# Fitting a minibinder to murein transglycosylase

The surface this binder covers on murein transglycosylase from Sphingomonadaceae is mostly helical. A stretch bearing arginines, small side chains and an aspartate lies beside a hydrophobic patch rich in aromatic rings, with charged loop residues at its edge.

Target sequence: MGQCIRQAAAGRTWLERTLWGLRDQEAGWIGAEVLNTNGSYDLGPLQINSSWVPKLAALTGRSARDVRFWLINDPCFNVQAARWIFLSGLSVTGDYWKAIGVYHSPTGWRQRRYVTSVVDHLQRRFGAAMFDK

Starting binder, 68 residues: MSEEKKEAREEIKELIEKLKKALDDGEKKEVLKLVKKVNDIKDDDDEEAWKKLEKYLDKALDFLEFKR

The two are predicted to dock like this:
Amino acid sequence: MGQCIRQAAAGRTWLERTLWGLRDQEAGWIGAEVLNTNGSYDLGPLQINSSWVPKLAALTGRSARDVRFWLINDPCFNVQAARWIFLSGLSVTGDYWKAIGVYHSPTGWRQRRYVTSVVDHLQRRFGAAMFDK
Amino acid sequence: MSEEKKEAREEIKELIEKLKKALDDGEKKEVLKLVKKVNDIKDDDDEEAWKKLEKYLDKALDFLEFKR
């Protein structure tokens, strides 16, 4: 995981730390296929929802079947997908904490509970100095 | 109303008051401590109490922004 996260962040410390916070919160694993109540699955180490498979297939020029397989079994592909999803949310929202929230869910008070959990993970891993402006 | 809902509602009220004070004082470490306590509150369906907390959580998160 560490090498995959470092590669995906490509020298951006804030993004590397973000991906660690999301990984800690999602607590997935290589091979994970976790069924959701709506029939979708959360896939791999960063729990990428299967609804993203069509967009990731279009982005990569690969089949949906191959993309789904790699999300489950390739930790570096999984982390790259998580990076793309997070950065897309950041572009749309224009706000770091909103981007964290929409990574988990599009709306709701439970979205903010997710964000507070990620704050806790970030502080435990990187310390309060991470939040110095 | 169950004992668990009464306890959760009181925890939310206390957390809001402490968050207000910590934000007013600019105490980053206290804000971080209080934000983490949200994860300890039992998940119940008191939407009104959570909406009130949500307002102060948004302010706390704005306070906790870091440079990119």

The binder's helix 2 lays L32, V35 and V38 along the target from T116 to F131. Helix 3 sets W50 against target W109, E54 and D58 against target R112, and L61 against target W97 and V115. In the binder's tail, F66 meets target Y96, M130 and F131, while R68 reaches target W14 and L90.

All structures and outcomes here are computed rather than measured, with each effect judged by comparing predicted interfaces. Every variant is made from the best design so far and compared with it.

## The central helical face and the tail

K36E/L61Y ranks far worse than the start. In the starting design, binder K36 forms a salt bridge with target D120 and a hydrogen bond to Q123, while L61 rests on target W97 and V115. The model cannot place the variant reliably, so its contacts are unknown. Glutamate may repel D120, and the tyrosine hydroxyl may be hard to bury.

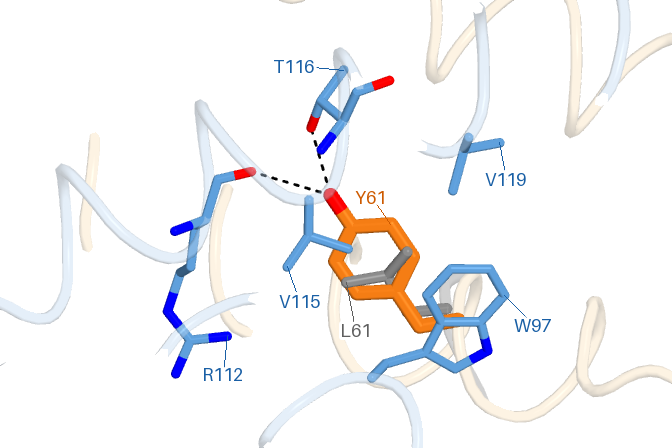
L61Y among target W97, V115 and T116, with the old side chain in gray, the new one in orange and target residues in blue. These views use one predicted model apiece and draw its polar contacts as dashes; some don't hold up in repeat predictions, and the text doesn't count them.

With F63Y/K67F, the design is less likely to bind, by the model. Both original residues only graze target K133, and the variant has no dependable placement. Such slight contacts do not explain the decline.

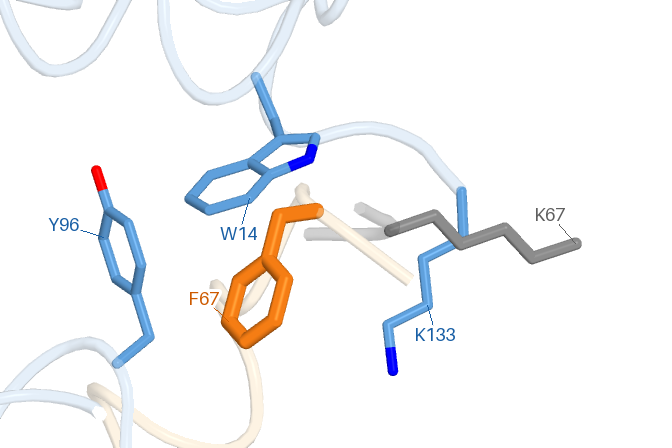
K67F near target W14, Y96 and K133.

L57I/R68K ranks about level with the start. Isoleucine largely loses the leucine's contact with target T116, and lysine keeps target W14 but leaves L90, while binder F66 gains W14. These conservative replacements appear tolerated, but neither is carried forward.

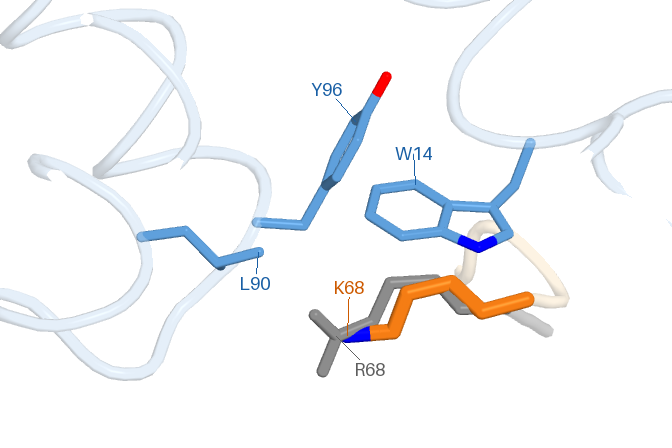
R68K beside target W14, L90 and Y96.

A49Q/L61F ranks better and becomes the best design so far. Binder position 49 makes no lasting target contact with either side chain. F61 keeps the backbone hydrogen bond to target W97 and the packing on W97 and V115, and also reaches R112 and T116. The larger ring plausibly fills this site more fully, outweighing contacts lost at target L90, Q123 and K133, although its effect is not separated from that of A49Q.

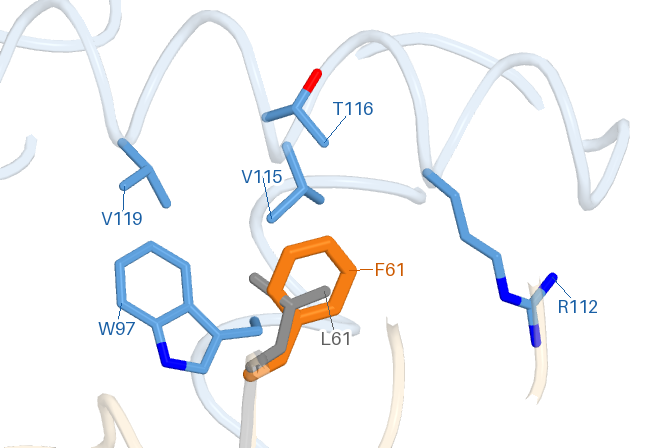
L61F among target W97, R112, V115 and T116.

## Around target F131 and T116

L32F/D58E is far less likely to bind, by the model. Binder L32 had nestled among target Q123, A128 and F131, and D58 had paired with target R112. No trustworthy arrangement emerges for the variant. A ring may crowd the leucine's site, or the longer acid may misalign the salt bridge despite keeping its charge.

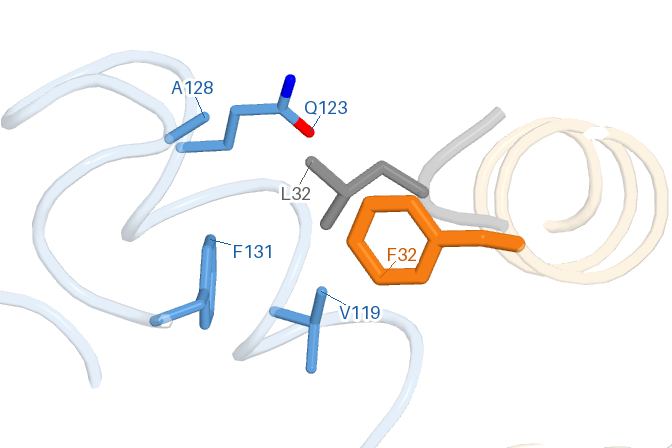
L32F near target Q123, A128 and F131.

The K28N/F66N variant ranks far worse, and its position on the target is uncertain. Binder K28 had lain against target F131 and formed a salt bridge with D132, while F66 had covered target Y96, W97, M130 and F131. Short, polar and neutral, asparagine probably supplies neither the charge nor the hydrophobic surface these sites favor.

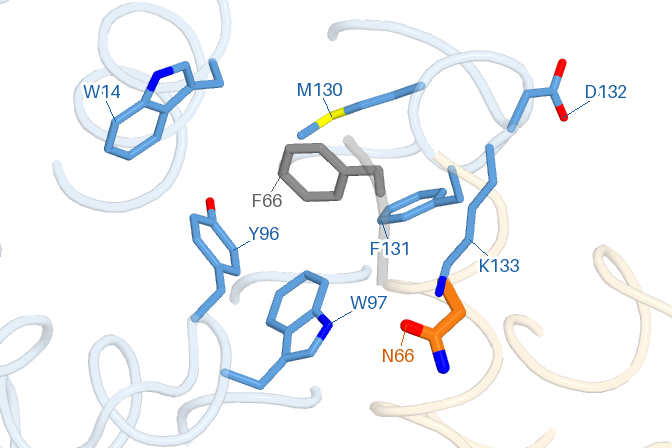
F66N, laid onto the earlier design's pose, with target Y96, W97, M130 and F131.

V35I/D45F ranks far better, and both replacements are kept. Binder I35 touches target T116 and V119 as valine did, perhaps more snugly given its extra carbon. Position 45 has no persistent target contact just before or after the change.

Nearby, binder N39 switches its hydrogen bond from target T116 to D120, and K42 settles against target R113. Less favorably, binder D40 approaches the like-charged D120, I41 loses its backbone hydrogen bond to R113, and E54 leaves target W109. Helix 2 may have shifted, but the contacts neither account for so large a gain nor assign it to one replacement.

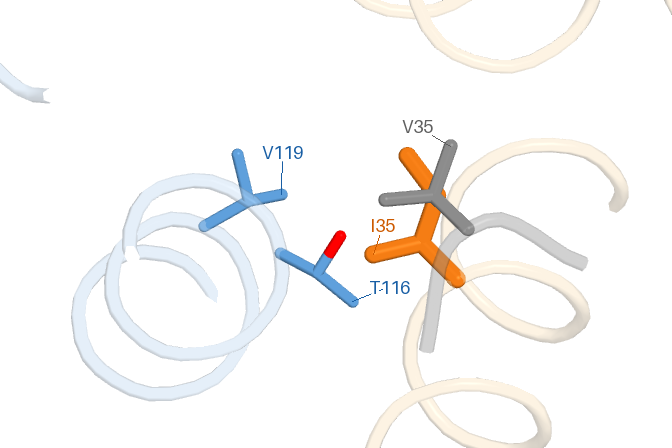
V35I against target T116 and V119.

## The target's aromatic residues and nearby arginines

W50Q/F66Y makes binding less likely, by the model. Binder Q50 retains target W109 but lacks the tryptophan's contact with R113. Y66 holds target Y96 and M130 and gains W14, but leaves W97 and F131, as though its hydroxyl displaced the ring. New packing appears around target G108 and W109, yet the salt bridges from binder K28 and E54 are lost.

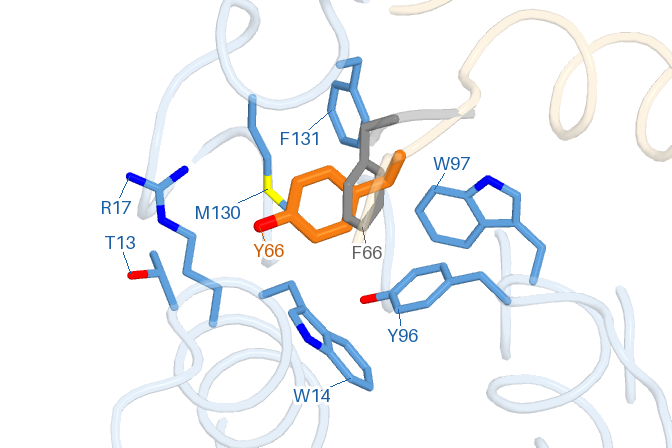
F66Y among target W14, Y96, W97, M130 and F131.

E54F/F61I ranks far worse and yields no reliable complex. It removes binder E54's salt bridge to target R112, along with the ring that by now spans target W97, V115, T116 and V119. Isoleucine is hydrophobic too, but its shorter, branched shape may not cover that space. Either loss could be responsible.

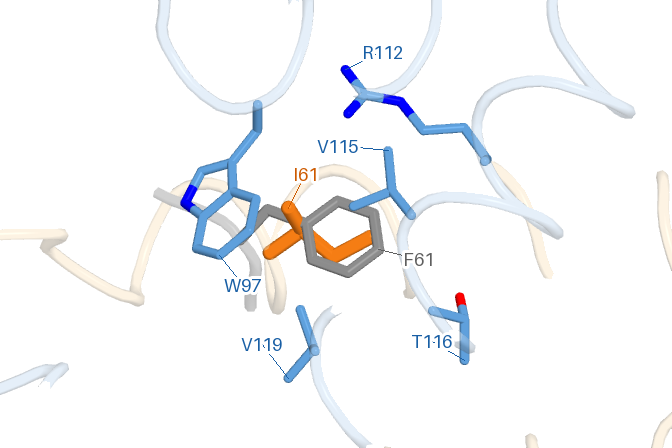
F61I among target W97, V115, T116 and V119.

The pair E47Q/F61R is far less likely to bind, by the model, which again finds no convincing placement. Binder E47 had rested on target W109, something the similarly sized glutamine could presumably do. The likelier problem is R61, which would bring positive charge into a largely nonpolar site near target R112.

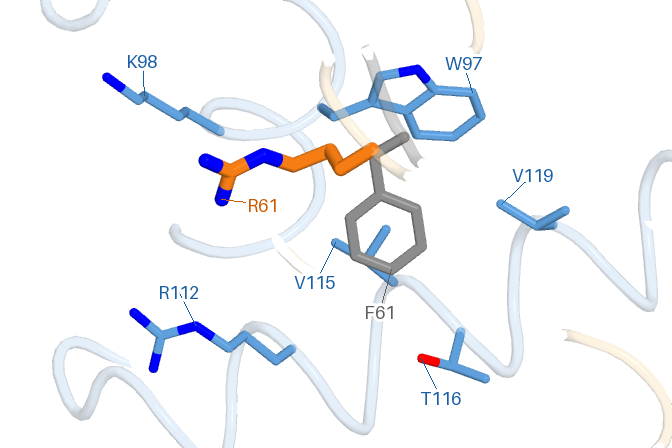
F61R near target W97, R112, V115 and V119.

In the tail, K67W/R68Y ranks far worse. Binder K67 had shared a backbone-to-backbone hydrogen bond with target K133, whereas W67 leans on target W14. Y68 only brushes target W14 and L90, where arginine had packed, and binder K28 loses its salt bridge to target D132. Bulky rings may rearrange the tail unfavorably, even beside an aromatic surface.

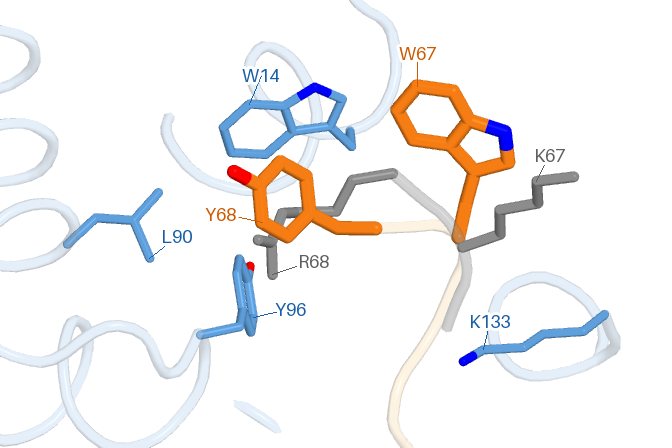
K67W/R68Y beside target W14, L90, Y96 and K133.

E54F/F66K ranks far worse, with no well-defined bound position. The binder gives up an acid facing target R112 and trades the ring on target Y96, W97, M130 and F131 for a charged chain. Both sites seem chemically mismatched, though their separate costs are unknown.

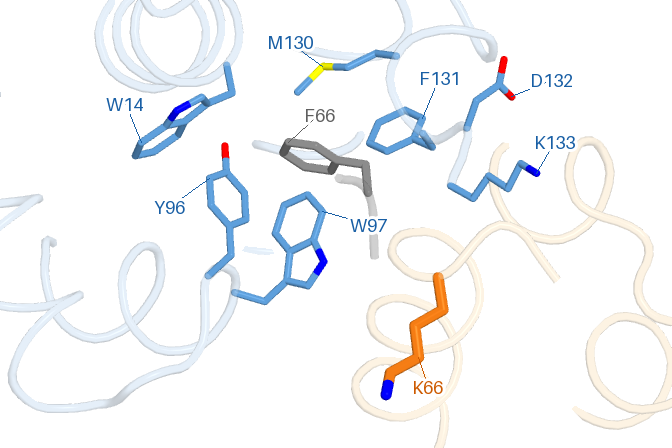
F66K, superimposed on the earlier design's pose, with target Y96, W97, M130 and F131.

By the model, K21E/K42E is less likely to bind. Binder position 21, in helix 1, has no regular target partner. E42 still lies against target R113 but lacks the lysine's hydrogen bond to S117, and no salt bridge takes its place. Binder F61 also trades target V119 for R112, and K28 loses a hydrogen bond to the backbone of target F131. Placing opposite charges near each other does not guarantee a useful pair.

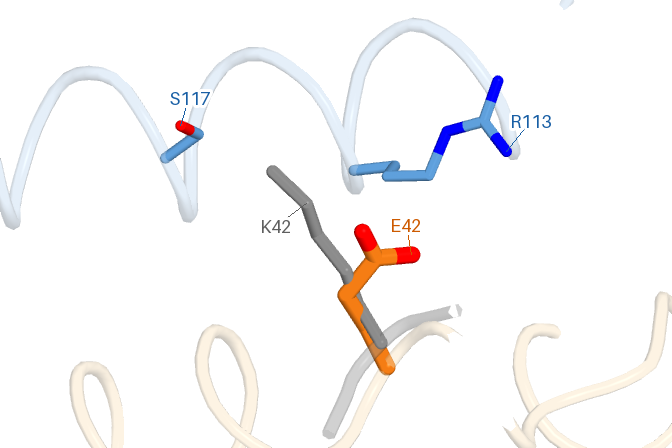
K42E beside target R113 and S117.

F66A/K67Q ranks worse. Of the ring's target partners, alanine keeps only Y96. The backbone hydrogen bond at binder position 67 moves from target K133 to M130, and R68 slips off target L90. The tail stays in contact, but a methyl group probably leaves too much of the hydrophobic patch uncovered.

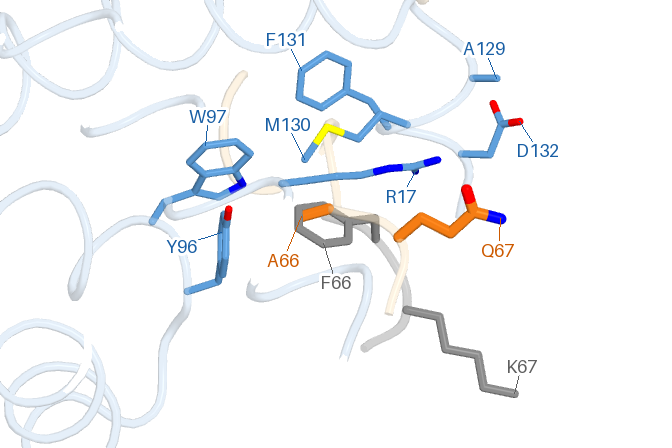
F66A/K67Q near target Y96, W97, M130 and F131.

Combining K42E/F66M leaves the design far less likely to bind, by the model. Binder E42 again lacks the hydrogen bond to target S117. M66, like tyrosine earlier, touches target W14, Y96 and M130 while missing W97 and F131. Binder L64 gains a backbone hydrogen bond to target W97, but K28's salt bridge disappears. Hydrophobic character alone apparently does not reproduce the phenylalanine's fit.

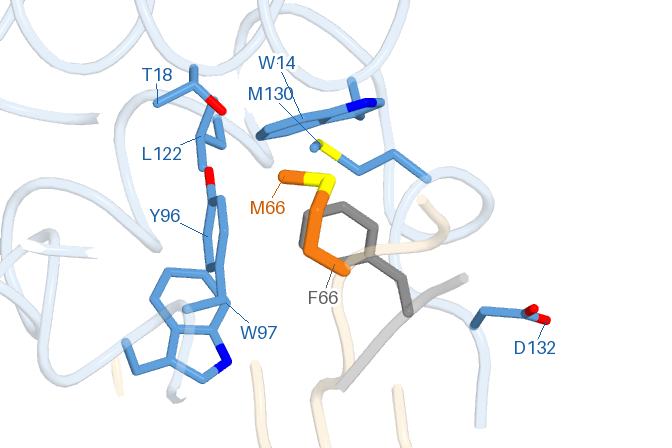
F66M among target W14, Y96, W97 and M130.

F61M/R68L ranks far worse. Binder M61 preserves the contacts with target W97, V115 and V119 but misses T116, which also loses binder V38 while gaining L57. L68 keeps target W14 and exchanges L90 for Y96. These shifts look modest for so large a drop, although a flexible methionine may support the center less well than a rigid ring.

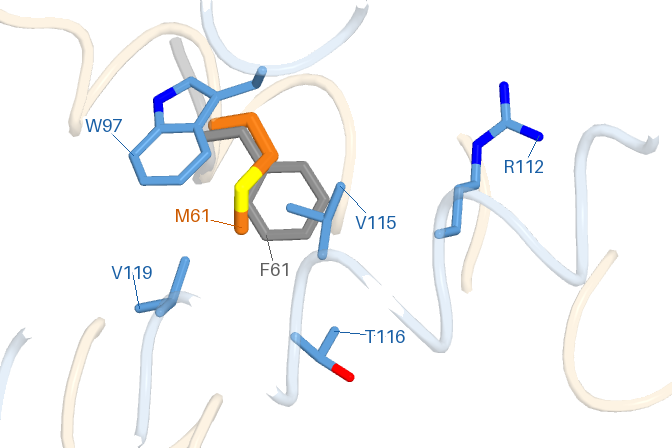
F61M among target W97, V115, T116 and V119.

## The loop at target D95 and the middle of binder helix 2

L15I/E65K is more likely to bind, by the model, and is carried forward. Binder position 15, in helix 1, makes no sustained target contact in either form. E65 had only skimmed target W97, F131 and K133, whereas K65 forms a salt bridge with target D95 and lies along W97.

Binder D62 also no longer sits close to the like-charged D95. Binder K29 gains target A128 and E47 hydrogen-bonds to target W109, though K28 loses its hydrogen bond to F131. Better charge matching around D95 is the most natural explanation, but L15I may contribute.

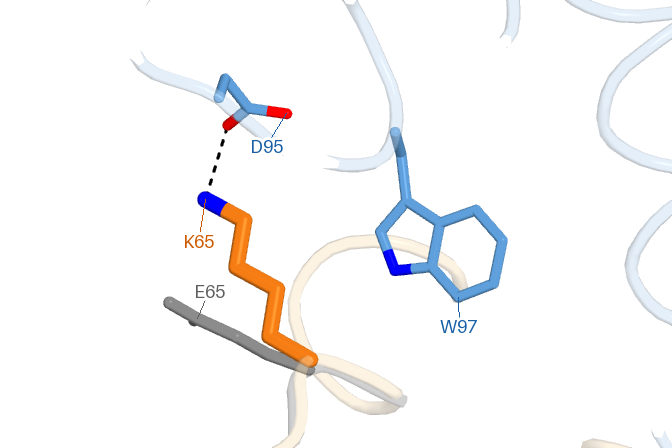
E65K beside target D95 and W97.

I35A/V38A ranks far worse, and the model settles on no clear complex. Both original binder residues had pressed against target T116, with I35 also reaching V119. Alanine generally suits helices, so lost packing is a likelier cause than a reduced tendency to form one.

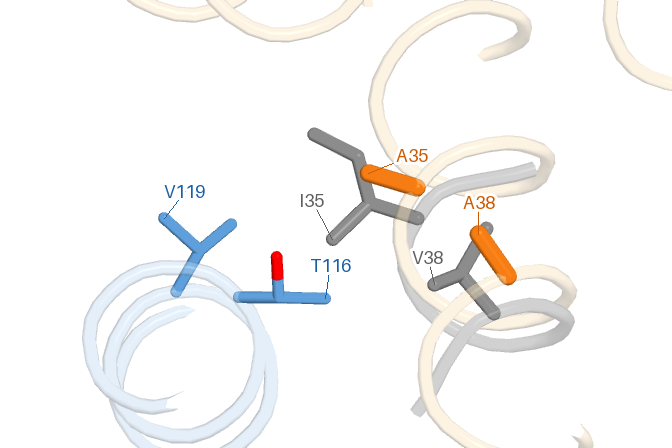
I35A/V38A facing target T116 and V119.

## The whole interface

The best design overall carries L15I/V35I/D45F/A49Q/L61F/E65K and ranks far better than the start.

Final sequence: MSEEKKEAREEIKEIIEKLKKALDDGEKKEVLKLIKKVNDIKDDFDEEQWKKLEKYLDKAFDFLKFKR

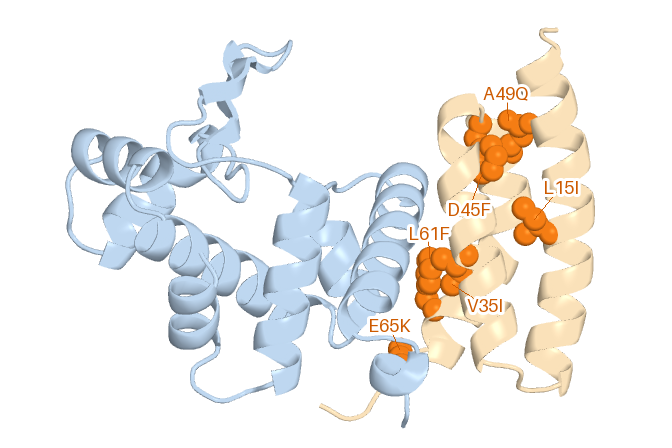
The final complex, with the target in pale blue, the binder in pale orange and side chains that differ from the start as orange spheres.

The predictions favor a closely fitted hydrophobic center. On the binder, that means aliphatic L32, I35 and V38 along helix 2, phenylalanine at 61 over target W97, V115, T116 and V119, and phenylalanine at 66 over target Y96, W97, M130 and F131. At the ends of the interface, binder W50 covers target W109 and the long R68 spans target W14 and L90.

Around that center, they favor complementary polar groups: binder acids at 54 and 58 for target R112, lysines at 28 and 65 for target D132 and D95, and lysine over glutamate at 36 and 42.

Because replacements come in pairs, each single-position preference is an inference. With that caution, the predictions argue against shrinking the helix 2 side chains, loading the end of the tail with aromatic rings, removing salt-bridge partners, or exchanging F61 or F66 for anything smaller, more flexible, more polar or charged.